# Designing a minibinder against a ribosomal-protein-alanine N-acetyltransferase

The target is a ribosomal-protein-alanine N-acetyltransferase from Planctomycetota, possibly a single domain of it. The site is a helical surface mixing nonpolar and charged side chains, together with neighbouring loops.

Target sequence: MSAFSSKKTNYLKRFRMEVDLRNAALPVPKLPEGYTFQPWHPATLPDHAFAKFESFQAEMDSQIFPALRSFIGCRELMQSIVSHPGFIPEATWLIQHEGNDFHSATSCATIQGLSASLSVGAIQNIGVIPDYRGFGLGRALLLKNLHGFRACGFVRVYLDVSANNTAAISLYRSIGFQHIKTSYREVLTEPPATE

Starting binder, 90 residues: MFSKLFFRYFDKEDNGLYTFYFYDGVLGLNYYNNDNPSDFSDSILDPKDIELDSVKVKKLDGDYYLVEVKFKYKDKDFYVVNTVRLRRRR

The two are predicted to dock like this:
């Protein structure tokens, strides 16, 4: 028996989506009771890393971007982002859920913005920790980011998303993002345990 | 499996905000000085630079614990308290 195999090559279908800020009617972002936006501050770097790591632990993007698979990797990504000449603090936000007598406040969602050019912004990651999904936090974060980009003079913003993430794609379309192109990313497969 | 320990301490003498964090096996310190914003750093710490004085852990309702830590770092005393959740994740 001859087994020709291509099992070393798995691909993830991804969309680039883009919104034109010049014509966008951006609603004012609103959060549920108990949630607040926290603007970028250097002291929130580990909070962003925490939210990023917790958001992507079981997500398909961690199969493409190995740094998302560990907290230390997410911390290094955040340091790289904030050191980048195109870092846009006004487009970089956390959402925190308030604490109570028994719990400290939790940084539960994160978004980061970079400039891709003088007029085009790029969203690096949008992440909502699984326990905090279903409350509109992703939409609120995205709107806050887009308001920030527009206030800085950007006229277009893009992001990349897995084609399988239909909930995220629906959200992006509802805000005015449009599909621009499709691409495929190779996924690294883990070696067999007996290798 | 993960327990996040983020301790923030503001030192009025140097006007500095210290964030000691321990999470996923990483011990780090974020430092920001209000008088000199360029004096910002985020560093992985060598555990040998921490002189542990005491650790107290009290169970609260559910999976929550109150953690109190007293320690020294670079000749400065710290007393930090936080509530943590012990959870298991896939």
């Amino acid at each position: 028996m001859s087994a020709f195999s291509s099992k070393k090559t798995n691909y993830l279908k991804r969309f680039r989506m883009e919104v034109d800020l010049r014509n966008a009617a951006l609603p004012v972002p609103k959060l549920p009771e108990g949630y607040t936006f926290q603007p970028w501050h250097p002291a929130t770097l580990p909070d962003h890393a925490f939210a990023k790591f917790e958001s992507f632990q079981a997500e398909m993007d961690s199969q493409i971007f190995p740094a998302l698979r560990s907290f230390i990797g997410c911390r290094e990504l955040m340091q790289s982002i904030v050191s980048h000449p195109g870092f846009i603090p006004e487009a970089t936000w956390l959402i925190q859920h308030e604490g109570n007598d028994f719990h400290s406040a939790t940084s539960c969602a994160t978004i980061q913005g970079l400039s891709a050019s003088l007029s085009v912004g790029a969203i690096q990651n949008i992440g909502v920790i699984p326990d905090y999904r279903g409350f509109g936090l992703g939409r609120a974060l995205l709107l806050k980011n887009l308001h920030g980009f527009r206030a800085c003079g950007f006229v277009r913003v893009y992001l990349d998303v897995s084609a399988n993430n239909t909930a995220a794609i629906s959200l992006y379309r509802s805000i005015g993002f449009q599909h621009i192109k499709t691409s495929y990313r190779e996924v690294l497969t883990e070696p067999p345990a007996t290798e | 499996m993960f327990s996040k320990l983020f301790f923030r301490y503001f030192d009025k003498e140097d006007n500095g905000l210290y964030t000691f964090y321990f999470y996923d096996g990483v011990l780090g310190l974020n430092y920001y000085n209000n008088d000199n914003p360029s004096d910002f750093s985020d560093s992985i710490l060598d555990p040998k630079d921490i002189e542990l004085d005491s650790v107290k852990v009290k169970k609260l309702d559910g999976d929550y614990y109150l953690v109190e830590v007293k320690f020294k770092y670079k000749d400065k005393d710290f007393y930090v308290v936080n509530t943590v959740r012990l959870r298991r994740r896939r």

All structures and binding effects here are computed estimates that only experiments could confirm. Mutations always refer to the binder.

1. Binder V26, on strand 3, rests against target F71 and I72. What does V26M do? Result: The mutant comes out behind in the prediction, and the starting design remains the current lead. M26 reaches the same residues, but binder D24 loses its contact with target F53 and its hydrogen bond to the F71 backbone, while binder I44 leaves target I72. The longer methionine probably unsettles its neighbours.

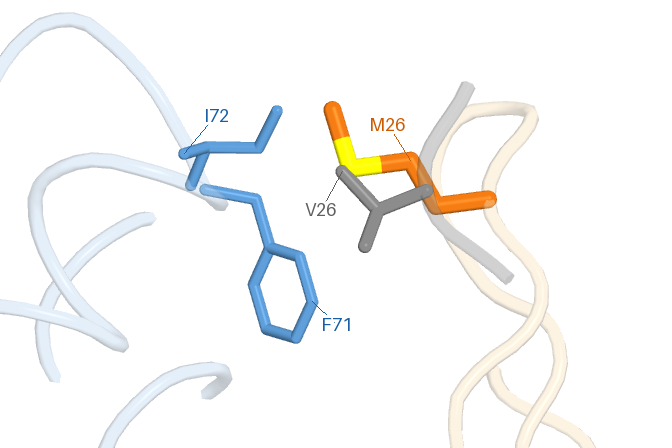
V26M beside target F71 and I72, with the old side chain gray, the new one orange and target residues blue. Dashes in these pictures mark polar contacts in a single prediction; only those that persist from model to model count as bonds in the text.

2. Binder D24 lies against target F53 and F71 and hydrogen-bonds to the F71 backbone. Binder D42 touches target L45, forms a salt bridge with R75, and hydrogen-bonds through its backbone to R75 and Q79. Binder D61 grazes target F102. How do D24T, D42L and D61E fare together? Result: They are predicted to be severely damaging, and no reliable binding pose emerges. Leucine cannot keep the salt bridge, which is a plausible cause, though the trial does not separate the mutations.

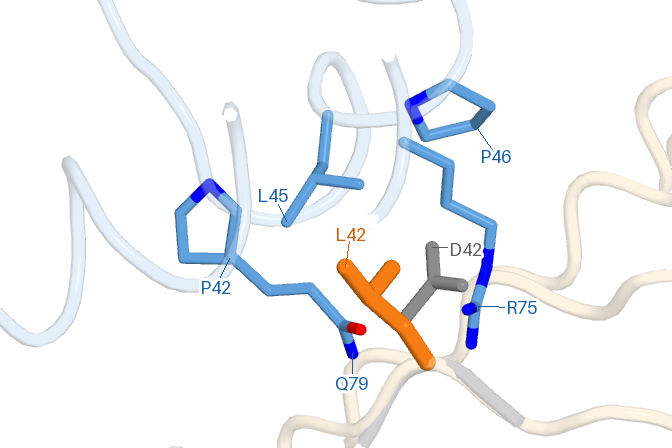
D42L overlaid on the earlier pose, near target L45, R75 and Q79.

3. On strand 1, binder F6 sits against target P46 and D47, while binder R8 pairs with the charge of D47 and hydrogen-bonds to the target A43 backbone. What follows from F6P and R8N? Result: The pair underperforms in silico. Neither new residue holds a contact, and the binder shifts, gaining a contact with target A43 but losing hydrogen bonds to target F71 and Q79. Proline may distort the strand, and asparagine lacks arginine's reach and charge.

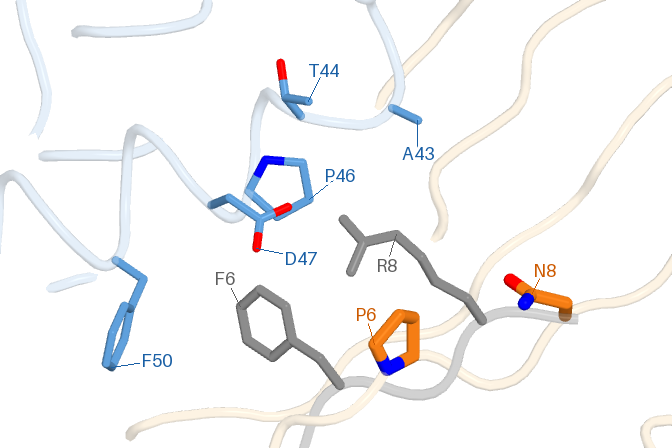
F6P and R8N near target A43, P46 and D47.

4. Binder I44, on strand 4, nestles against target I72 and R75. What is the effect of I44E? Result: It is expected to hurt badly, leaving the binder without a well-defined placement. Although glutamate could in principle pair with target R75, this spot seems to need a nonpolar group against I72 and the hydrocarbon part of the arginine.

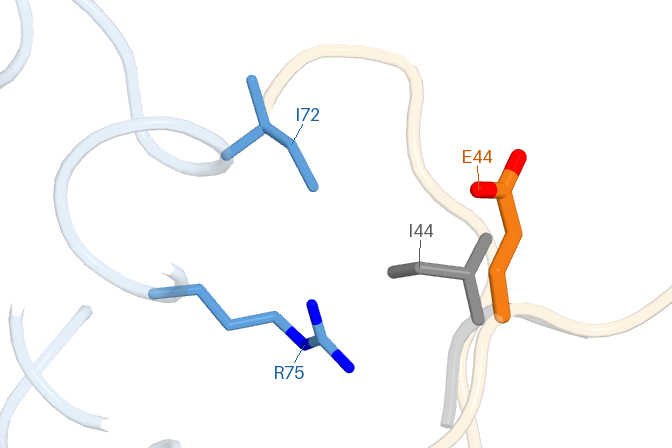
I44E overlaid on the earlier pose, beside target I72 and R75.

5. Near the binder's C-terminus, R85 has no lasting contact and R89 forms a salt bridge with target D131. What do R85K and R89Q change? Result: They are predicted to be tolerated, with no clear gain, and are not kept. Neither new residue engages the target, but binder R87 now pairs with target E54, perhaps offsetting the lost bridge.

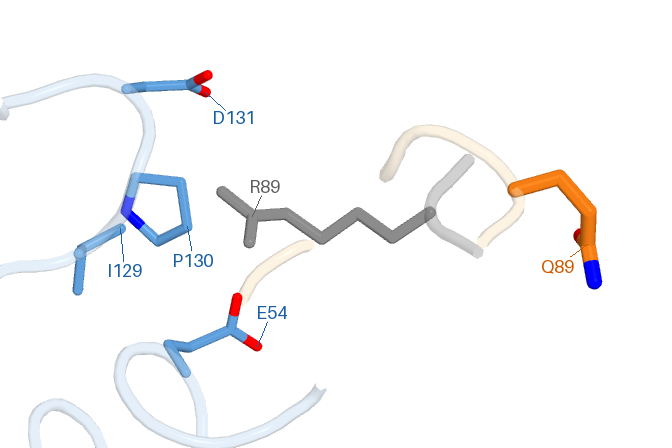
R89Q with target E54 and D131.

6. Binder N30, on strand 3, hydrogen-bonds to the target P42 backbone and fits against target A43 and P46. How does N30W fare? Result: It comes out far behind in the prediction, with no dependable pose. The bulky ring probably cannot fit where the small amide approaches the target backbone.

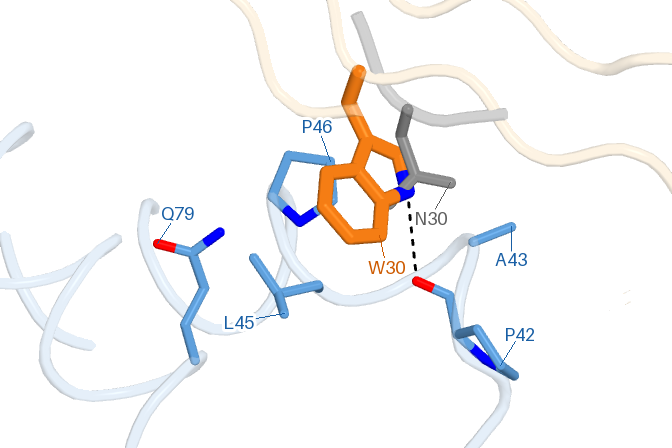
N30W near target P42, A43 and P46.

7. Binder K4 leans on target F50, binder R8 bonds to target A43 and D47, and binder N30 meets target P42, A43 and P46. What happens with K4T, R8Q and N30M? Result: The variant underperforms heavily in silico and cannot be placed with confidence. Glutamine removes the charge at position 8 and methionine removes the amide at 30, so several losses may add up.

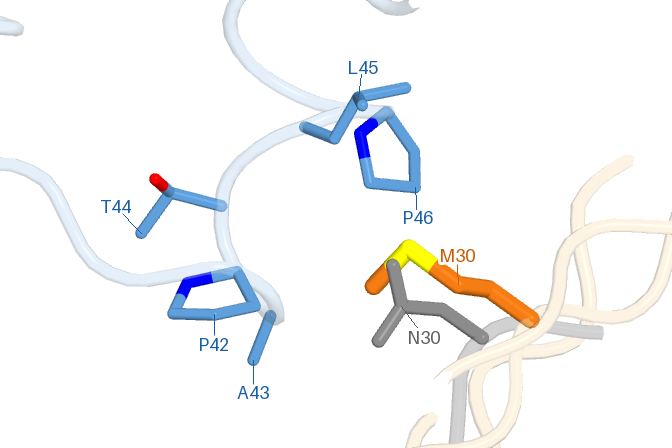
N30M near target P42, A43 and P46.

8. Binder N82, on strand 7, hydrogen-bonds to target S104, and the adjoining loop residue T83 touches target F102 and H103. What do N82D and T83K do? Result: The pair comes out ahead in the prediction and becomes part of the current lead. D82 keeps the bond to S104, while K83 reaches the target N100 backbone and bonds to S104 through its own backbone. Fuller hydrogen bonding with this loop probably explains the gain, though neither mutation is tested alone.

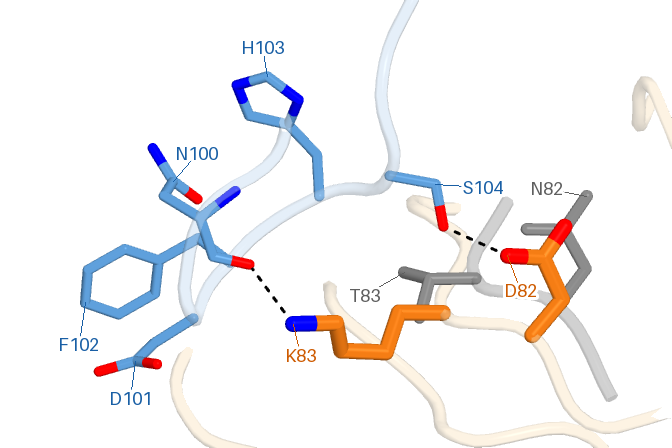
N82D and T83K beside the target loop from N100 to S104.

9. In the current lead, D61 on strand 5 rests on target F102. What comes of the charge reversal D61K? Result: It finishes about level in the prediction and is not adopted. K61 still meets F102, and binder Y23 adds packing against target E54. The contact at position 61 appears indifferent to the sign of the charge.

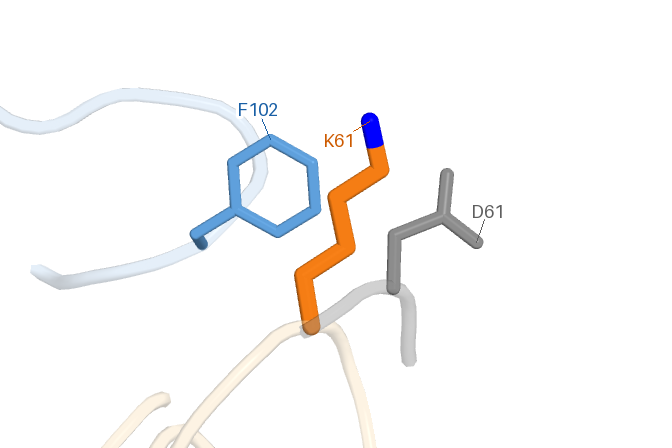
D61K beside target F102.

10. Binder N30 bonds to the target P42 backbone beside A43 and P46, binder D61 touches target F102, and binder R90 forms a salt bridge with target D131. How do N30Q, D61A and R90A fare? Result: They are expected to hurt greatly, and the pose becomes uncertain. Glutamine keeps the amide but lengthens it by a carbon. A tight space at position 30 would fit all the replacements tried there, although the alanines may also contribute.

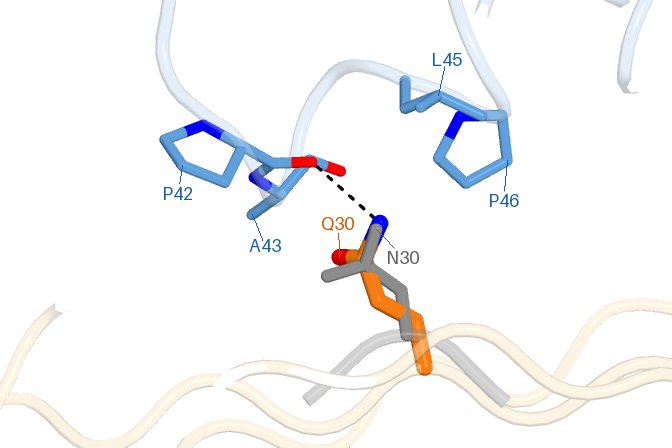
N30Q near target P42, A43 and P46.

11. Binder Y32, on strand 3, lies against target H41 and P42, and binder I44 against target I72 and R75. What is the effect of Y32R with I44W? Result: The combination is predicted to be highly damaging, with no convincing pose. Tryptophan may be too large for position 44, and arginine gives up the aromatic ring at 32. Either could be responsible.

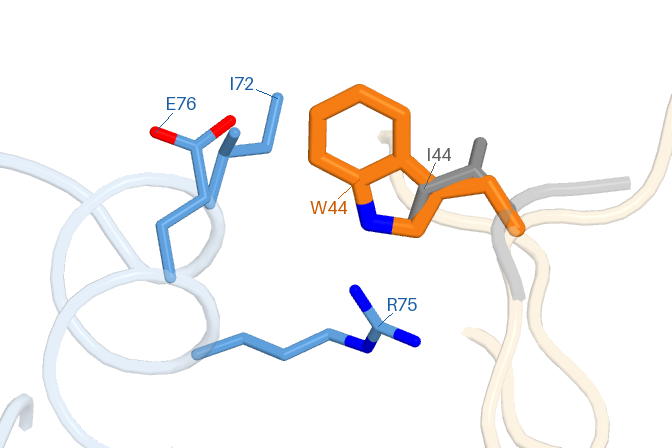
I44W overlaid on the earlier pose, near target I72, R75 and E76.

12. Binder S3 has no stable contact. On strand 4, F40 covers target P42 and L45, and binder S43 just brushes target R75. What do S3A, F40W and S43T bring? Result: The variant outperforms the current lead in silico, and all three mutations carry forward. W40 keeps the old contacts and extends to target V82. The roles of positions 3 and 43 are unchanged, while binder Y21 stops packing against target R75. Wider nonpolar coverage by tryptophan is the likeliest reason, but it is not isolated.

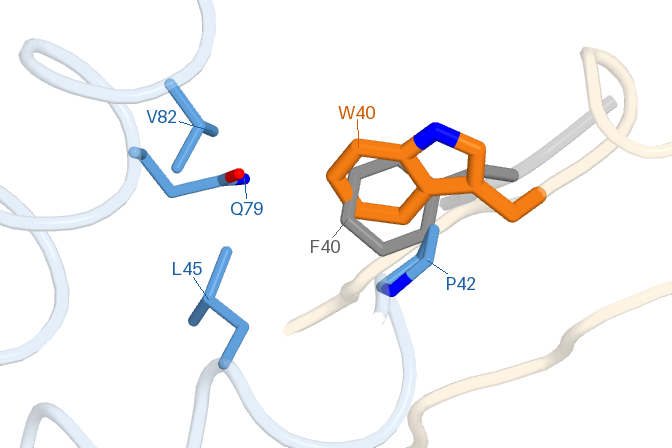
F40W among target P42, L45, Q79 and V82.

13. Binder V84, in the loop just after K83, makes no persistent contact. What does V84P do? Result: It is predicted to be advantageous and joins the current lead. P84 also stays off the target, but binder K83 gains a backbone-to-backbone hydrogen bond with target S104 while losing a bond to the target D101 backbone. Proline restricts backbone motion and may hold its neighbour in a favorable shape.

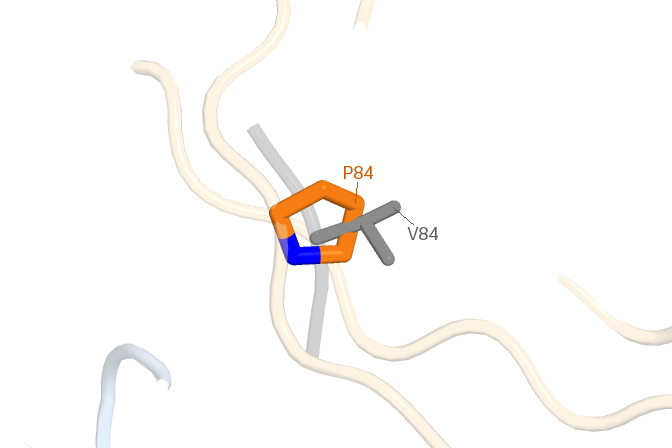
V84P in the binder, with no target residue close enough to be drawn.

14. Binder R87, in the C-terminal loop, only skims target E54. How does R87E fare? Result: It comes out behind in the prediction, and E87 has no consistent contact. So faint a lost contact explains little, but repulsion between the glutamates may contribute.

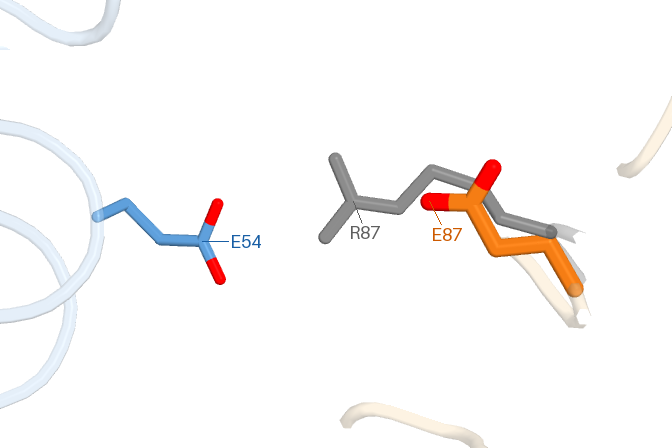
R87E with target E54.

15. Binder loop residues N34 and D49 have no regular partners on the target. What follows from N34Y and D49E? Result: The variant performs about equally in silico, and the current lead stands. Y34 grazes target H41 and E49 stays unengaged, apparently adding too little to matter.

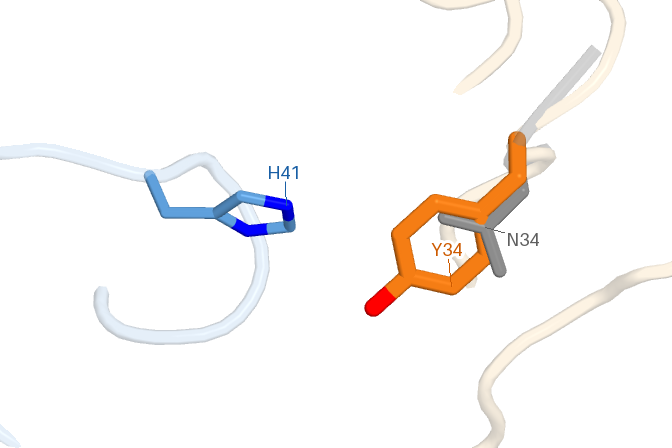
N34Y near target H41.

The best design carries S3A, F40W, S43T, N82D, T83K and V84P. It comes out far ahead of the start in the prediction, with a confidently modelled interface.

Final sequence: MFAKLFFRYFDKEDNGLYTFYFYDGVLGLNYYNNDNPSDWSDTILDPKDIELDSVKVKKLDGDYYLVEVKFKYKDKDFYVVDKPRLRRRR

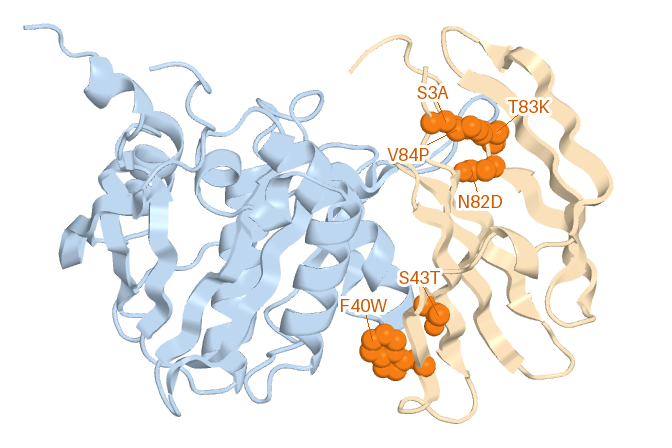
The final complex, with the target pale blue, the binder pale orange and side chains that differ from the start as orange spheres.

The predictions favor a binder that lays nonpolar and aromatic side chains across the target helices. Binder F6, Y21 and Y23 cover the surface around target P46, F50 and F71, and binder Y32 meets target H41 and P42, though Y21 and Y23 are never varied. Compact, branched V26 and I44 suit the area around target I72, while position 40 has room for tryptophan.

Among polar contacts, the favored designs keep a small amide at binder N30, hydrogen bonding from binder D24, and the salt bridges from binder R8 to target D47 and binder D42 to target R75. Binder D82 and K83, followed by P84, suit the target loop from N100 to S104. Charge seems less important at binder positions 61 and 89. The predictions argue against larger side chains at 26 and 30 and negative charge at 44 and 87. Less certainly, because the evidence comes from combined mutations, they also disfavor proline at 6, extra bulk at 44 and loss of charge at 8 or 42.